# Nanobody substitutions against a Mor transcription activator domain-containing protein

The target was a Mor transcription activator domain-containing protein from Gammaproteobacteria.

Target sequence: MNIQTPAARSTDPIGSHLAADEINEDGSRHVQQALVAGYLEDAYKRGVIKRHRGVTSRELAAMYGEDRYMIARRLPELVTAKRAVQGPKEETRKCDISGRQCREWWPSERVMDLIDKGEA

Starting nanobody: EVQLQASGGGLVQPGGSLRLSCAASGITVSTVFMSWYRQAPGKQREVVATITIGGSTFYQDSVEGRFTISRDMAKNTVYLQMNSLKPEDTAVYFCNALDPSRGFREYWGQGTQVTVSS

Computed backbone of the complex, before any changes:
């Protein structure tokens, strides 16, 4: 079939982002969601994310060597699914990567609670 | 096959310094998260310092300002410079690599003992 992925994808010179989408766009999204949730959880376990200081999408991408557009796309989906938390609109922080004021992201409250109790 | 070889531990007096090394093979240190963990007798293993794939560094509050994690790409080695050592730093230290491209697989080195005793 010559129709691959419609308007939900963009040309990205950074890497193989388009090839992953061509293979299995719906399954690829679920795999990417699991990856990004894992990044947030791992970052919290290692003290990179703290309850009072999350990460920006660009910081998370740089930390894990990941495509920043994928990270930016998956984070809101995780929040909708209650698998991540986004900070309030008014409480931005200067991003270490871009230098701009950006909202922060955390793993879910449940994940943070489990890690704090030594159960995750 | 991935192997991590930690070394550089020893006995040192309070206020002293040690440099731990973690030589990696089977992976490239700039493509994984590298961390130092420690485990004191009767305590759980805890993360001490981390260097991310992008090169950012993070430290446990109790060691920040005293410990420095770094990596040498040419030697494929990660270091932990430990200054102003205290008796509570006494522990077995382990290096750890996390590879997100391989399903978040973790690799652990053998421990190296650090003893800070007056």
């Amino acid at each position: 079939m010559n129709i691959q992925t419609p308007a939900a994808r963009s040309t990205d010179p950074i890497g193989s982002h388009l090839a992953a989408d061509e293979i299995n766009e719906d399954g690829s999204r679920h795999v990417q969601q699991a990856l990004v949730a894992g990044y947030l959880e791992d970052a919290y376990k290692r003290g990179v994310i703290k309850r009072h200081r999350g990460v920006t999408s660009r910081e998370l991408a740089a930390m894990y060597g990941e495509d920043r557009y994928m990270i930016a796309r998956r984070l809101p989906e995780l929040v909708t699914a209650k698998r991540a938390v986004q900070g309030p609109k008014e409480e931005t922080r200067k991003c270490d990567i871009s230098g701009r004021q950006c909202r922060e992201w955390w793993p879910s409250e449940r994940v943070m609670d489990l890690i704090d109790k030594g159960e995750a | 096959e991935v192997q991590l070889q930690a070394s550089g531990g020893g006995l040192v007096q309070p206020g002293g310094s040690l440099r731990l090394s973690c030589a990696a093979s089977g992976i490239t240190v700039s493509t994984v998260f590298m961390s130092w963990y420690r485990q004191a007798p009767g305590k759980q293993r805890e993360v001490v310092a981390t260097i991310t794939i992008g090169g950012s560094t993070f430290y446990q509050d109790s060691v920040e300002g005293r410990f420095t994690i770094s990596r040498d790409m040419a030697k494929n080695t990660v270091y932990l410079q430990m200054n102003s050592l205290k008796p509570e730093d006494t522990a077995v230290y382990f290096c750890n690599a996390l590879d997100p491209s391989r399903g978040f697989r973790e690799y652990w080195g053998q421990g190296t003992q650090v003893t800070v005793s007056s």

All structures were computed, so every effect on binding is a prediction, not a measurement.

## Step 1: F33->N and S35->K

In the starting nanobody's CDR1, F33 lay against target R46, M63 and Y64, and S35 hydrogen-bonded to R46. With both replaced, the modelled interface deteriorated sharply, leaving no reliable pose. Asparagine probably offered too little nonpolar surface, and lysine may have repelled the arginine. The starting design remained the template.

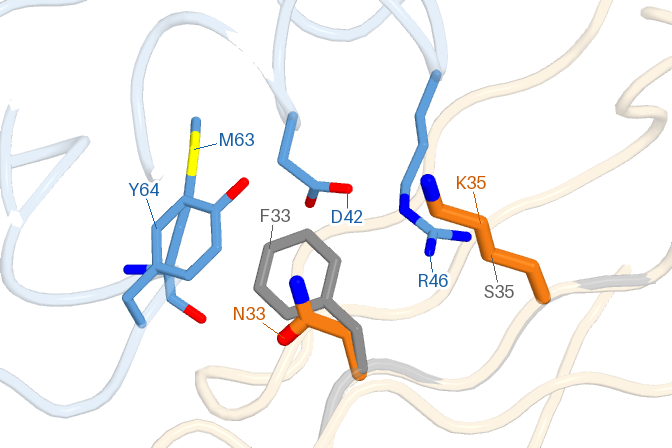
F33->N and S35->K on the earlier pose, with old side chains gray, new ones orange and target D42, R46, M63 and Y64 blue. These views use one predicted model apiece and draw its polar contacts as dashes; the text goes by what most predictions agree on, which may be fewer bonds.

## Step 2: I53->G and G54->F

In CDR2, I53 and G54 made backbone hydrogen bonds to target M63 and A62, respectively, and I53 also touched Y64. The modelled interface improved, and this variant became the template.

The pose shifted: G53 made no steady contact, while F54 rested on target A62. Binder T50 gained packing and a hydrogen bond with target R46, F58 traded target M63 for G47, and F104 left target L35. A flexible glycine may have helped the loop present the new ring, although neither substitution was tested alone.

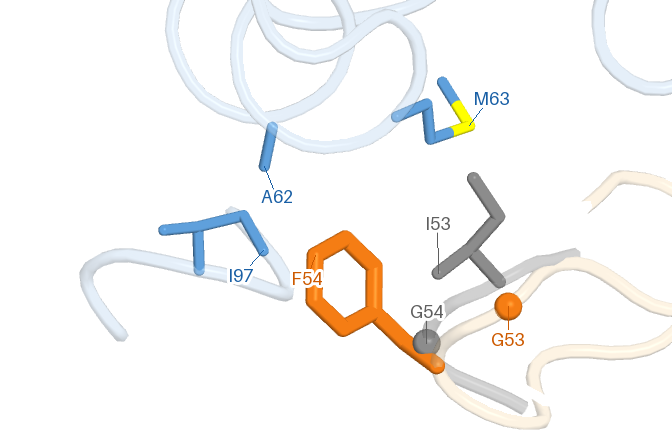
I53->G and G54->F near target A62, M63 and I97, with the old binder laid onto the new pose.

## Step 3: T52->I and S56->D

These CDR2 residues only grazed the target, T52 at M63 and S56 at D96. Substituting them made the modelled interface deteriorate severely, and the binder could not be placed with confidence. Aspartate may have repelled target D96, or isoleucine may have crowded M63.

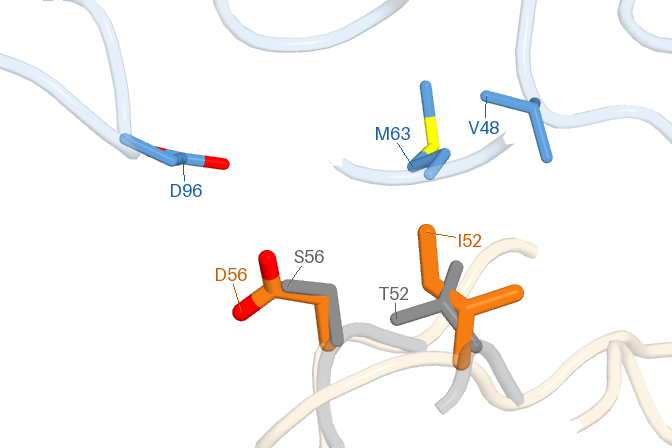
T52->I and S56->D on the template's pose, near target V48, M63 and D96.

## Step 4: S35->P and F104->L

Binder S35 bonded to target R46, while F104 in CDR3 covered target G38, Y39, D42 and Y64. A large deterioration of the modelled interface followed, with no dependable pose. Proline removed the hydroxyl and may have distorted the strand, and leucine probably covered less of the target helix.

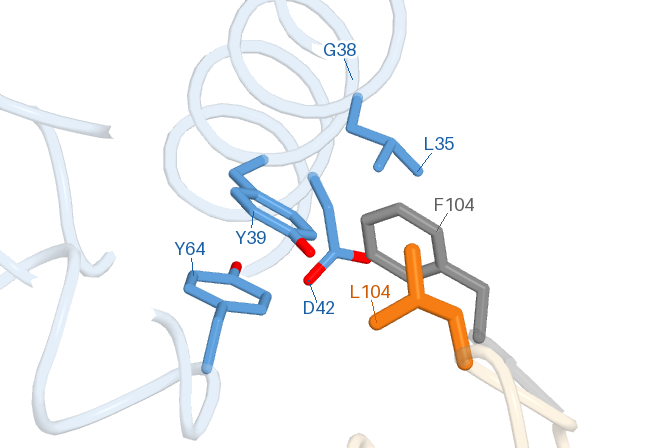
F104->L on the template's pose, near target G38, Y39, D42 and Y64.

## Step 5: F58->Y and E106->T

F58 in CDR2 touched target G47 and V48. E106 in CDR3 formed a salt bridge with target R46, close to the like-charged D42. The modelled interface deteriorated greatly.

Y58 still packed against target V48 and M63, but T106 scarcely reached R46. Losing the salt bridge probably outweighed any relief from repulsion, though the tyrosine may have contributed.

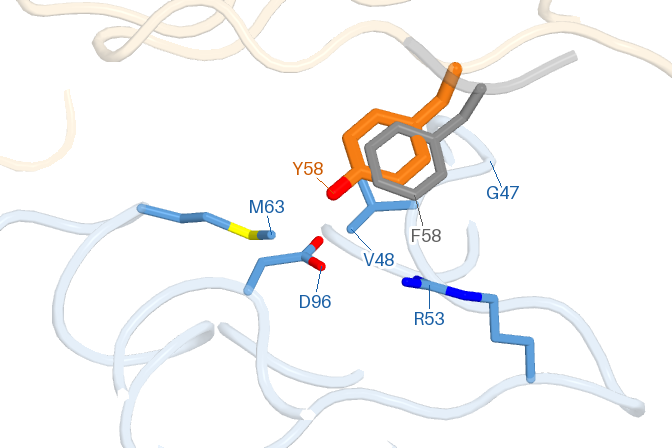
F58->Y beside target G47, V48 and M63.

## Step 6: F58->I and N96->I

Binder F58 lay on the target's G47–V48 loop, and binder N96 in CDR3 hydrogen-bonded to target R46. With two isoleucines, the modelled interface deteriorated badly. No credible pose emerged, perhaps because the arginine lost a polar partner and a branched side chain fitted the loop less well than a flat ring.

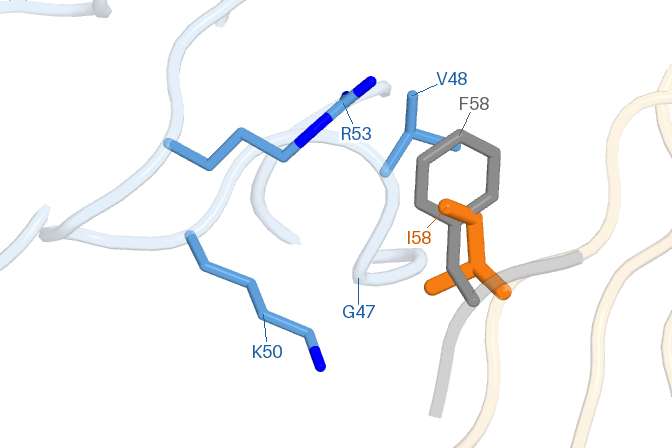
F58->I beside target G47, V48, K50 and R53.

## Step 7: T50->I and Y59->D

In CDR2, T50 touched target R46 and bonded to its backbone, while Y59 made a backbone hydrogen bond with target K50. The modelled interface deteriorated steeply, and the pose became uncertain. Isoleucine lacked the hydroxyl that probably anchored position 50, and aspartate may have unsettled the strand at 59.

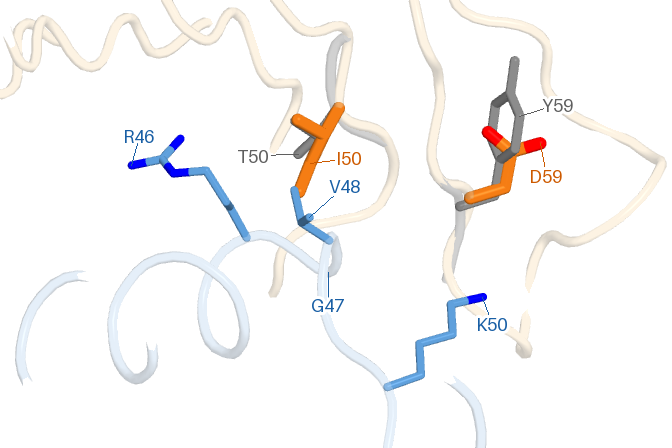
T50->I and Y59->D on the template's pose, near target R46, V48 and K50.

## Step 8: T50->Q and E106->Y

Both original residues held target R46, T50 by its backbone and E106 by its charge. The modelled interface deteriorated heavily, giving no trustworthy pose. Glutamine may have been too long to reproduce threonine's bond, and tyrosine could not supply a salt bridge.

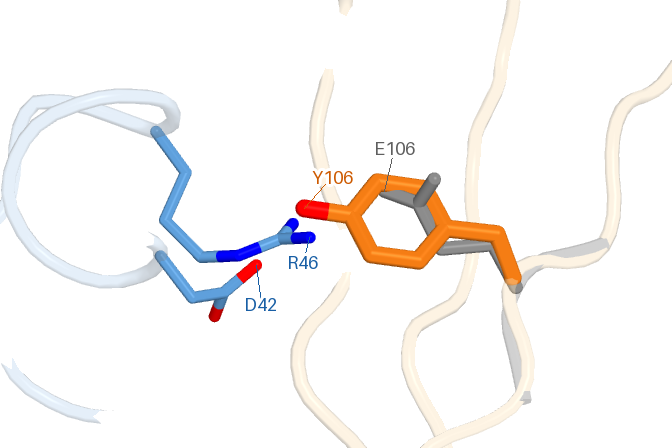
E106->Y on the template's pose, near target D42 and R46.

## Step 9: F58->W and F104->L

Binder F58 met target G47 and V48, and F104 spanned target G38, Y39, D42 and Y64. Replacing them caused the modelled interface to deteriorate sharply, without a settled pose. Tryptophan may have been too bulky. L104 had also featured in step 4, making it suspect without isolating its effect.

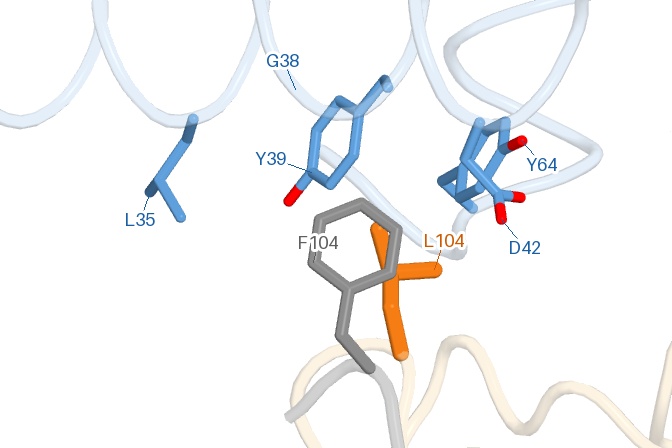
F104->L on the template's pose, near target G38, Y39, D42 and Y64.

## Step 10: F54->Y and F104->G

F54 rested on target A62, while F104 covered the patch around target Y39. The modelled interface deteriorated drastically, and no placement was convincing. Stripping away the side chain at 104 was a plausible cause, though the added hydroxyl at 54 could also have mattered.

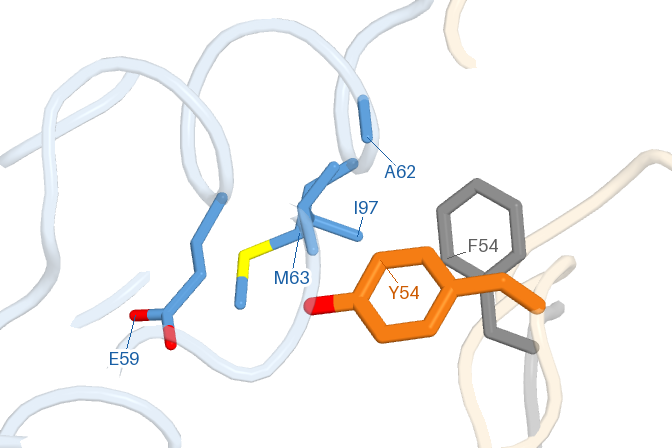
F54->Y beside target E59, A62, M63 and I97.

## Step 11: F33->H and S35->L

In CDR1, F33 contacted target R46, M63 and Y64, and S35 bonded to R46. Here the modelled interface deteriorated severely, with no reliable pose. Histidine was probably too polar for this patch, while leucine put bulk where a hydrogen bond had been.

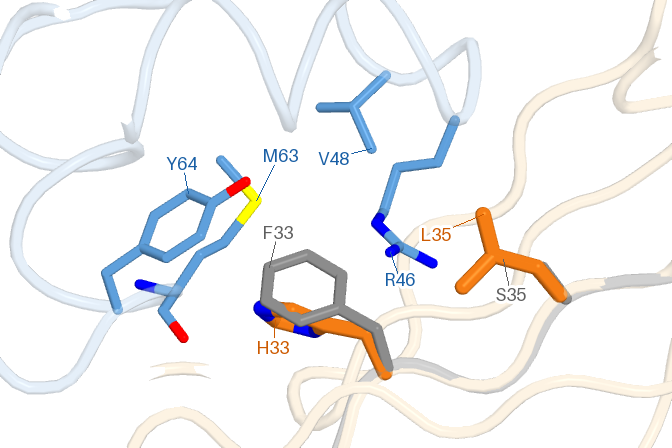
F33->H and S35->L on the template's pose, near target R46, M63 and Y64.

## Step 12: F33->M and F104->Y

F33 sat against target R46, M63 and Y64, and F104 against target G38, Y39, D42 and Y64. This pair improved the modelled interface and was carried forward in the template.

M33 kept all three partners, whereas Y104 retained only Y39. Binder F54 gained target E59 and D96, and T50 moved its packing from target R46 to V48. Flexible, nonpolar methionine may have let CDR2 settle closer, but the gain could not be assigned to either substitution.

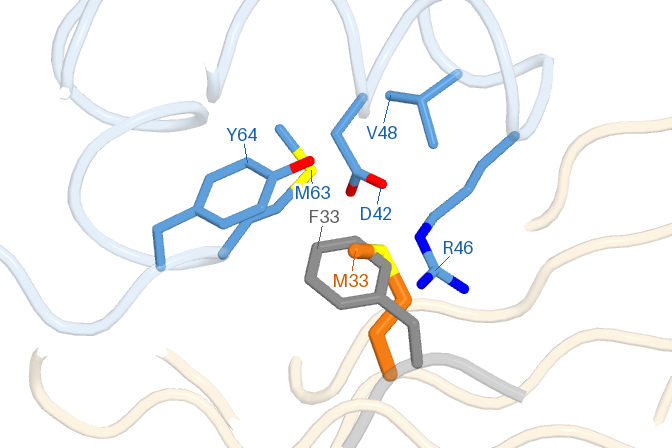
F33->M beside target R46, V48, M63 and Y64.

## Step 13: M33->Y and F54->Y

In the new template, M33 touched target R46, M63 and Y64, and F54 nestled among target E59, A62, M63, D96 and I97. The modelled interface deteriorated greatly, leaving the pose unresolved. Either site may have lacked room or a bonding partner for a tyrosine hydroxyl.

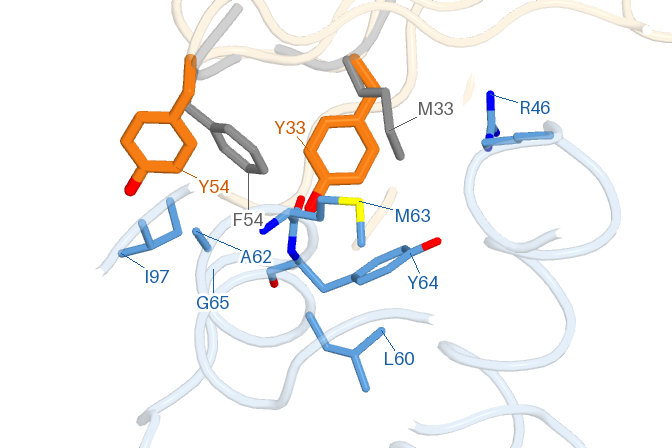
M33->Y and F54->Y on the template's pose, near target R46, A62, M63 and Y64.

## Step 14: M33->Y and P100->F

Binder M33 shared target Y64 with P100 of CDR3. With aromatic rings at both positions, the modelled interface deteriorated badly. No firm pose was found, possibly because the rings crowded Y64 or the loop lost proline's rigidity.

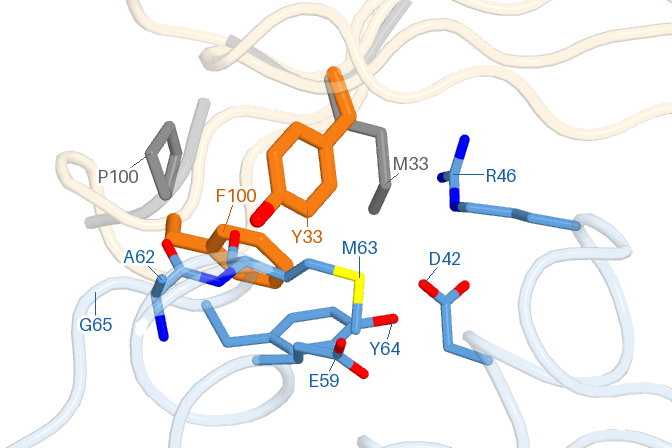
M33->Y and P100->F on the template's pose, near target R46, M63 and Y64.

## Step 15: N96->H and L98->E

In CDR3, N96 hydrogen-bonded to target R46, and L98 lay against R46 and Y64. The modelled interface suffered a large deterioration and had no dependable pose. Although glutamate can pair with arginine, here it may have buried a charge where nonpolar packing was needed. Histidine may also have missed asparagine's bonding geometry.

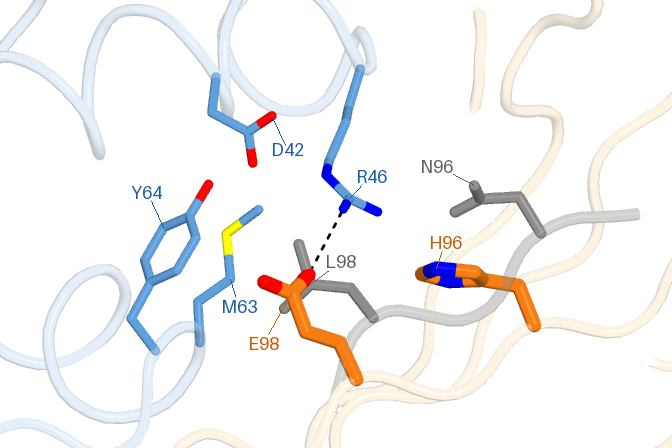
N96->H and L98->E beside target D42, R46 and Y64.

## Step 16: M33->Y and F54->S

M33 and F54 both touched target M63, with F54 also reaching target A62 and I97, among others. The modelled interface deteriorated steeply, and the binder's position was unclear. Serine probably left the ring's site unfilled, while Y33, common to steps 13 and 14 as well, looked increasingly unsuitable.

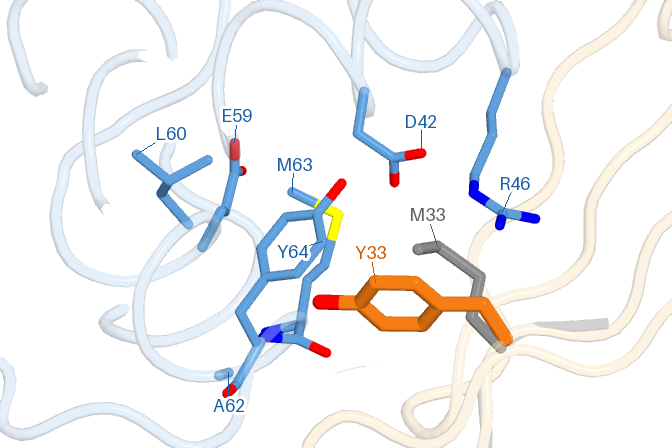
M33->Y on the template's pose, near target R46, M63 and Y64.

## Step 17: M33->D and F54->V

M33 packed beside target R46, M63 and Y64, and F54 linked the target's A62 helix to its D96–I97 loop. These substitutions made the modelled interface deteriorate heavily, with no credible pose. Burying aspartate was probably costly despite the nearby arginine, and valine may have been too short to span the site.

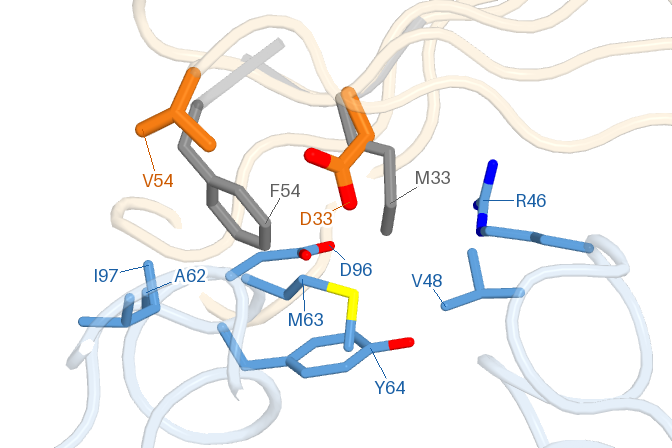
M33->D and F54->V on the template's pose, near target R46, A62, M63 and I97.

## Step 18: P100->V and Y104->K

In CDR3, P100 touched target Y64 and Y104 touched target Y39. The modelled interface was essentially unchanged, so the template was retained.

V100 contacted target Y64 and G65, and K104 kept Y39 while adding a salt bridge to target E66. Binder F54, however, lost target E59 and D96, which may have offset those gains.

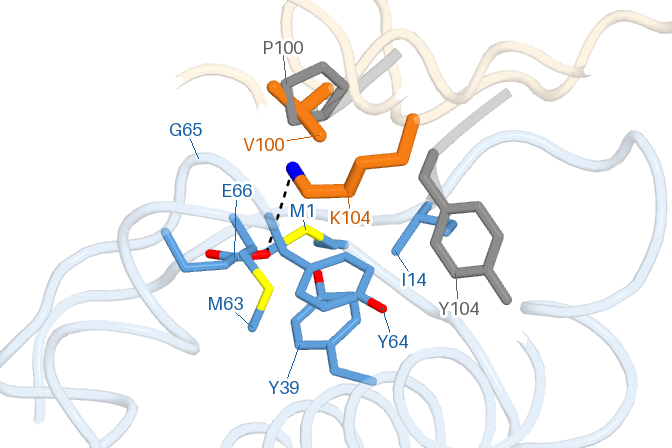
P100->V and Y104->K near target Y39, Y64, G65 and E66, with the old binder laid onto the new pose.

## Step 19: P100->V and E106->N

P100 rested on target Y64, and E106 paired with the charge of target R46. The modelled interface deteriorated. V100 still touched Y64, but N106 offered R46 only a hydrogen bond. Since valine had been tolerated alongside K104, the lost salt bridge was the likelier cause.

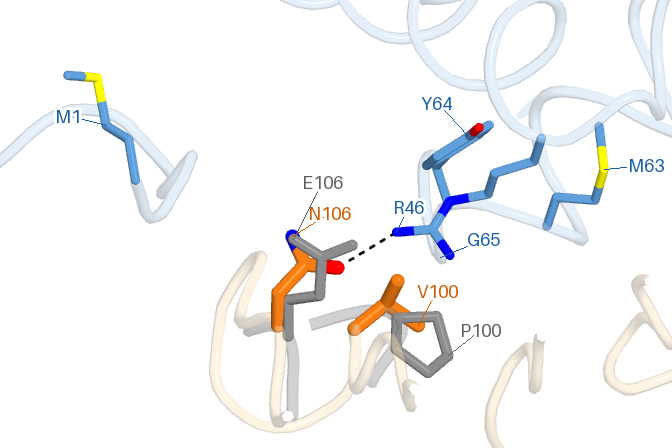
P100->V and E106->N beside target R46, M63 and Y64.

## The design with F33->M, I53->G, G54->F and F104->Y

The best design was the template from step 12, which included the substitutions from step 2. Its pose was confidently predicted, and its modelled interface was greatly improved over the start.

Final nanobody: EVQLQASGGGLVQPGGSLRLSCAASGITVSTVMMSWYRQAPGKQREVVATITGFGSTFYQDSVEGRFTISRDMAKNTVYLQMNSLKPEDTAVYFCNALDPSRGYREYWGQGTQVTVSS

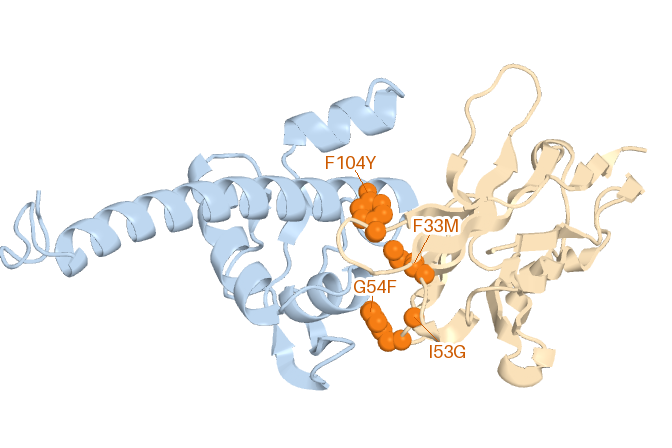
The final complex, with the target pale blue, the binder pale orange and side chains that differ from the start as orange spheres.

The predictions favored a binder that surrounded target R46, with a negative charge at binder position 106, compact hydrogen-bonding side chains at 50 and 96, and nonpolar ones at 33, 47 and 98. Beside it, the target's A62–Y64 stretch suited hydrophobic packing from binder M33, F54, L98 and P100, with glycine preceding F54. Binder F58 covered the target's G47–V48 loop, Y59 and D61 held target K50, and S56 bonded to target D96. Position 104 packed against target Y39, using an aromatic ring or, when paired with V100, lysine.

Because substitutions came in pairs, warnings about single residues remained inferences. The predictions disfavored variants that removed the charge at 106, put tyrosine or a polar residue at 33, placed an acid at 56 or 98, or replaced S35, T50, F54, F58 or N96. They favored keeping the polar contacts around the target arginine and adjusting the packing next to them.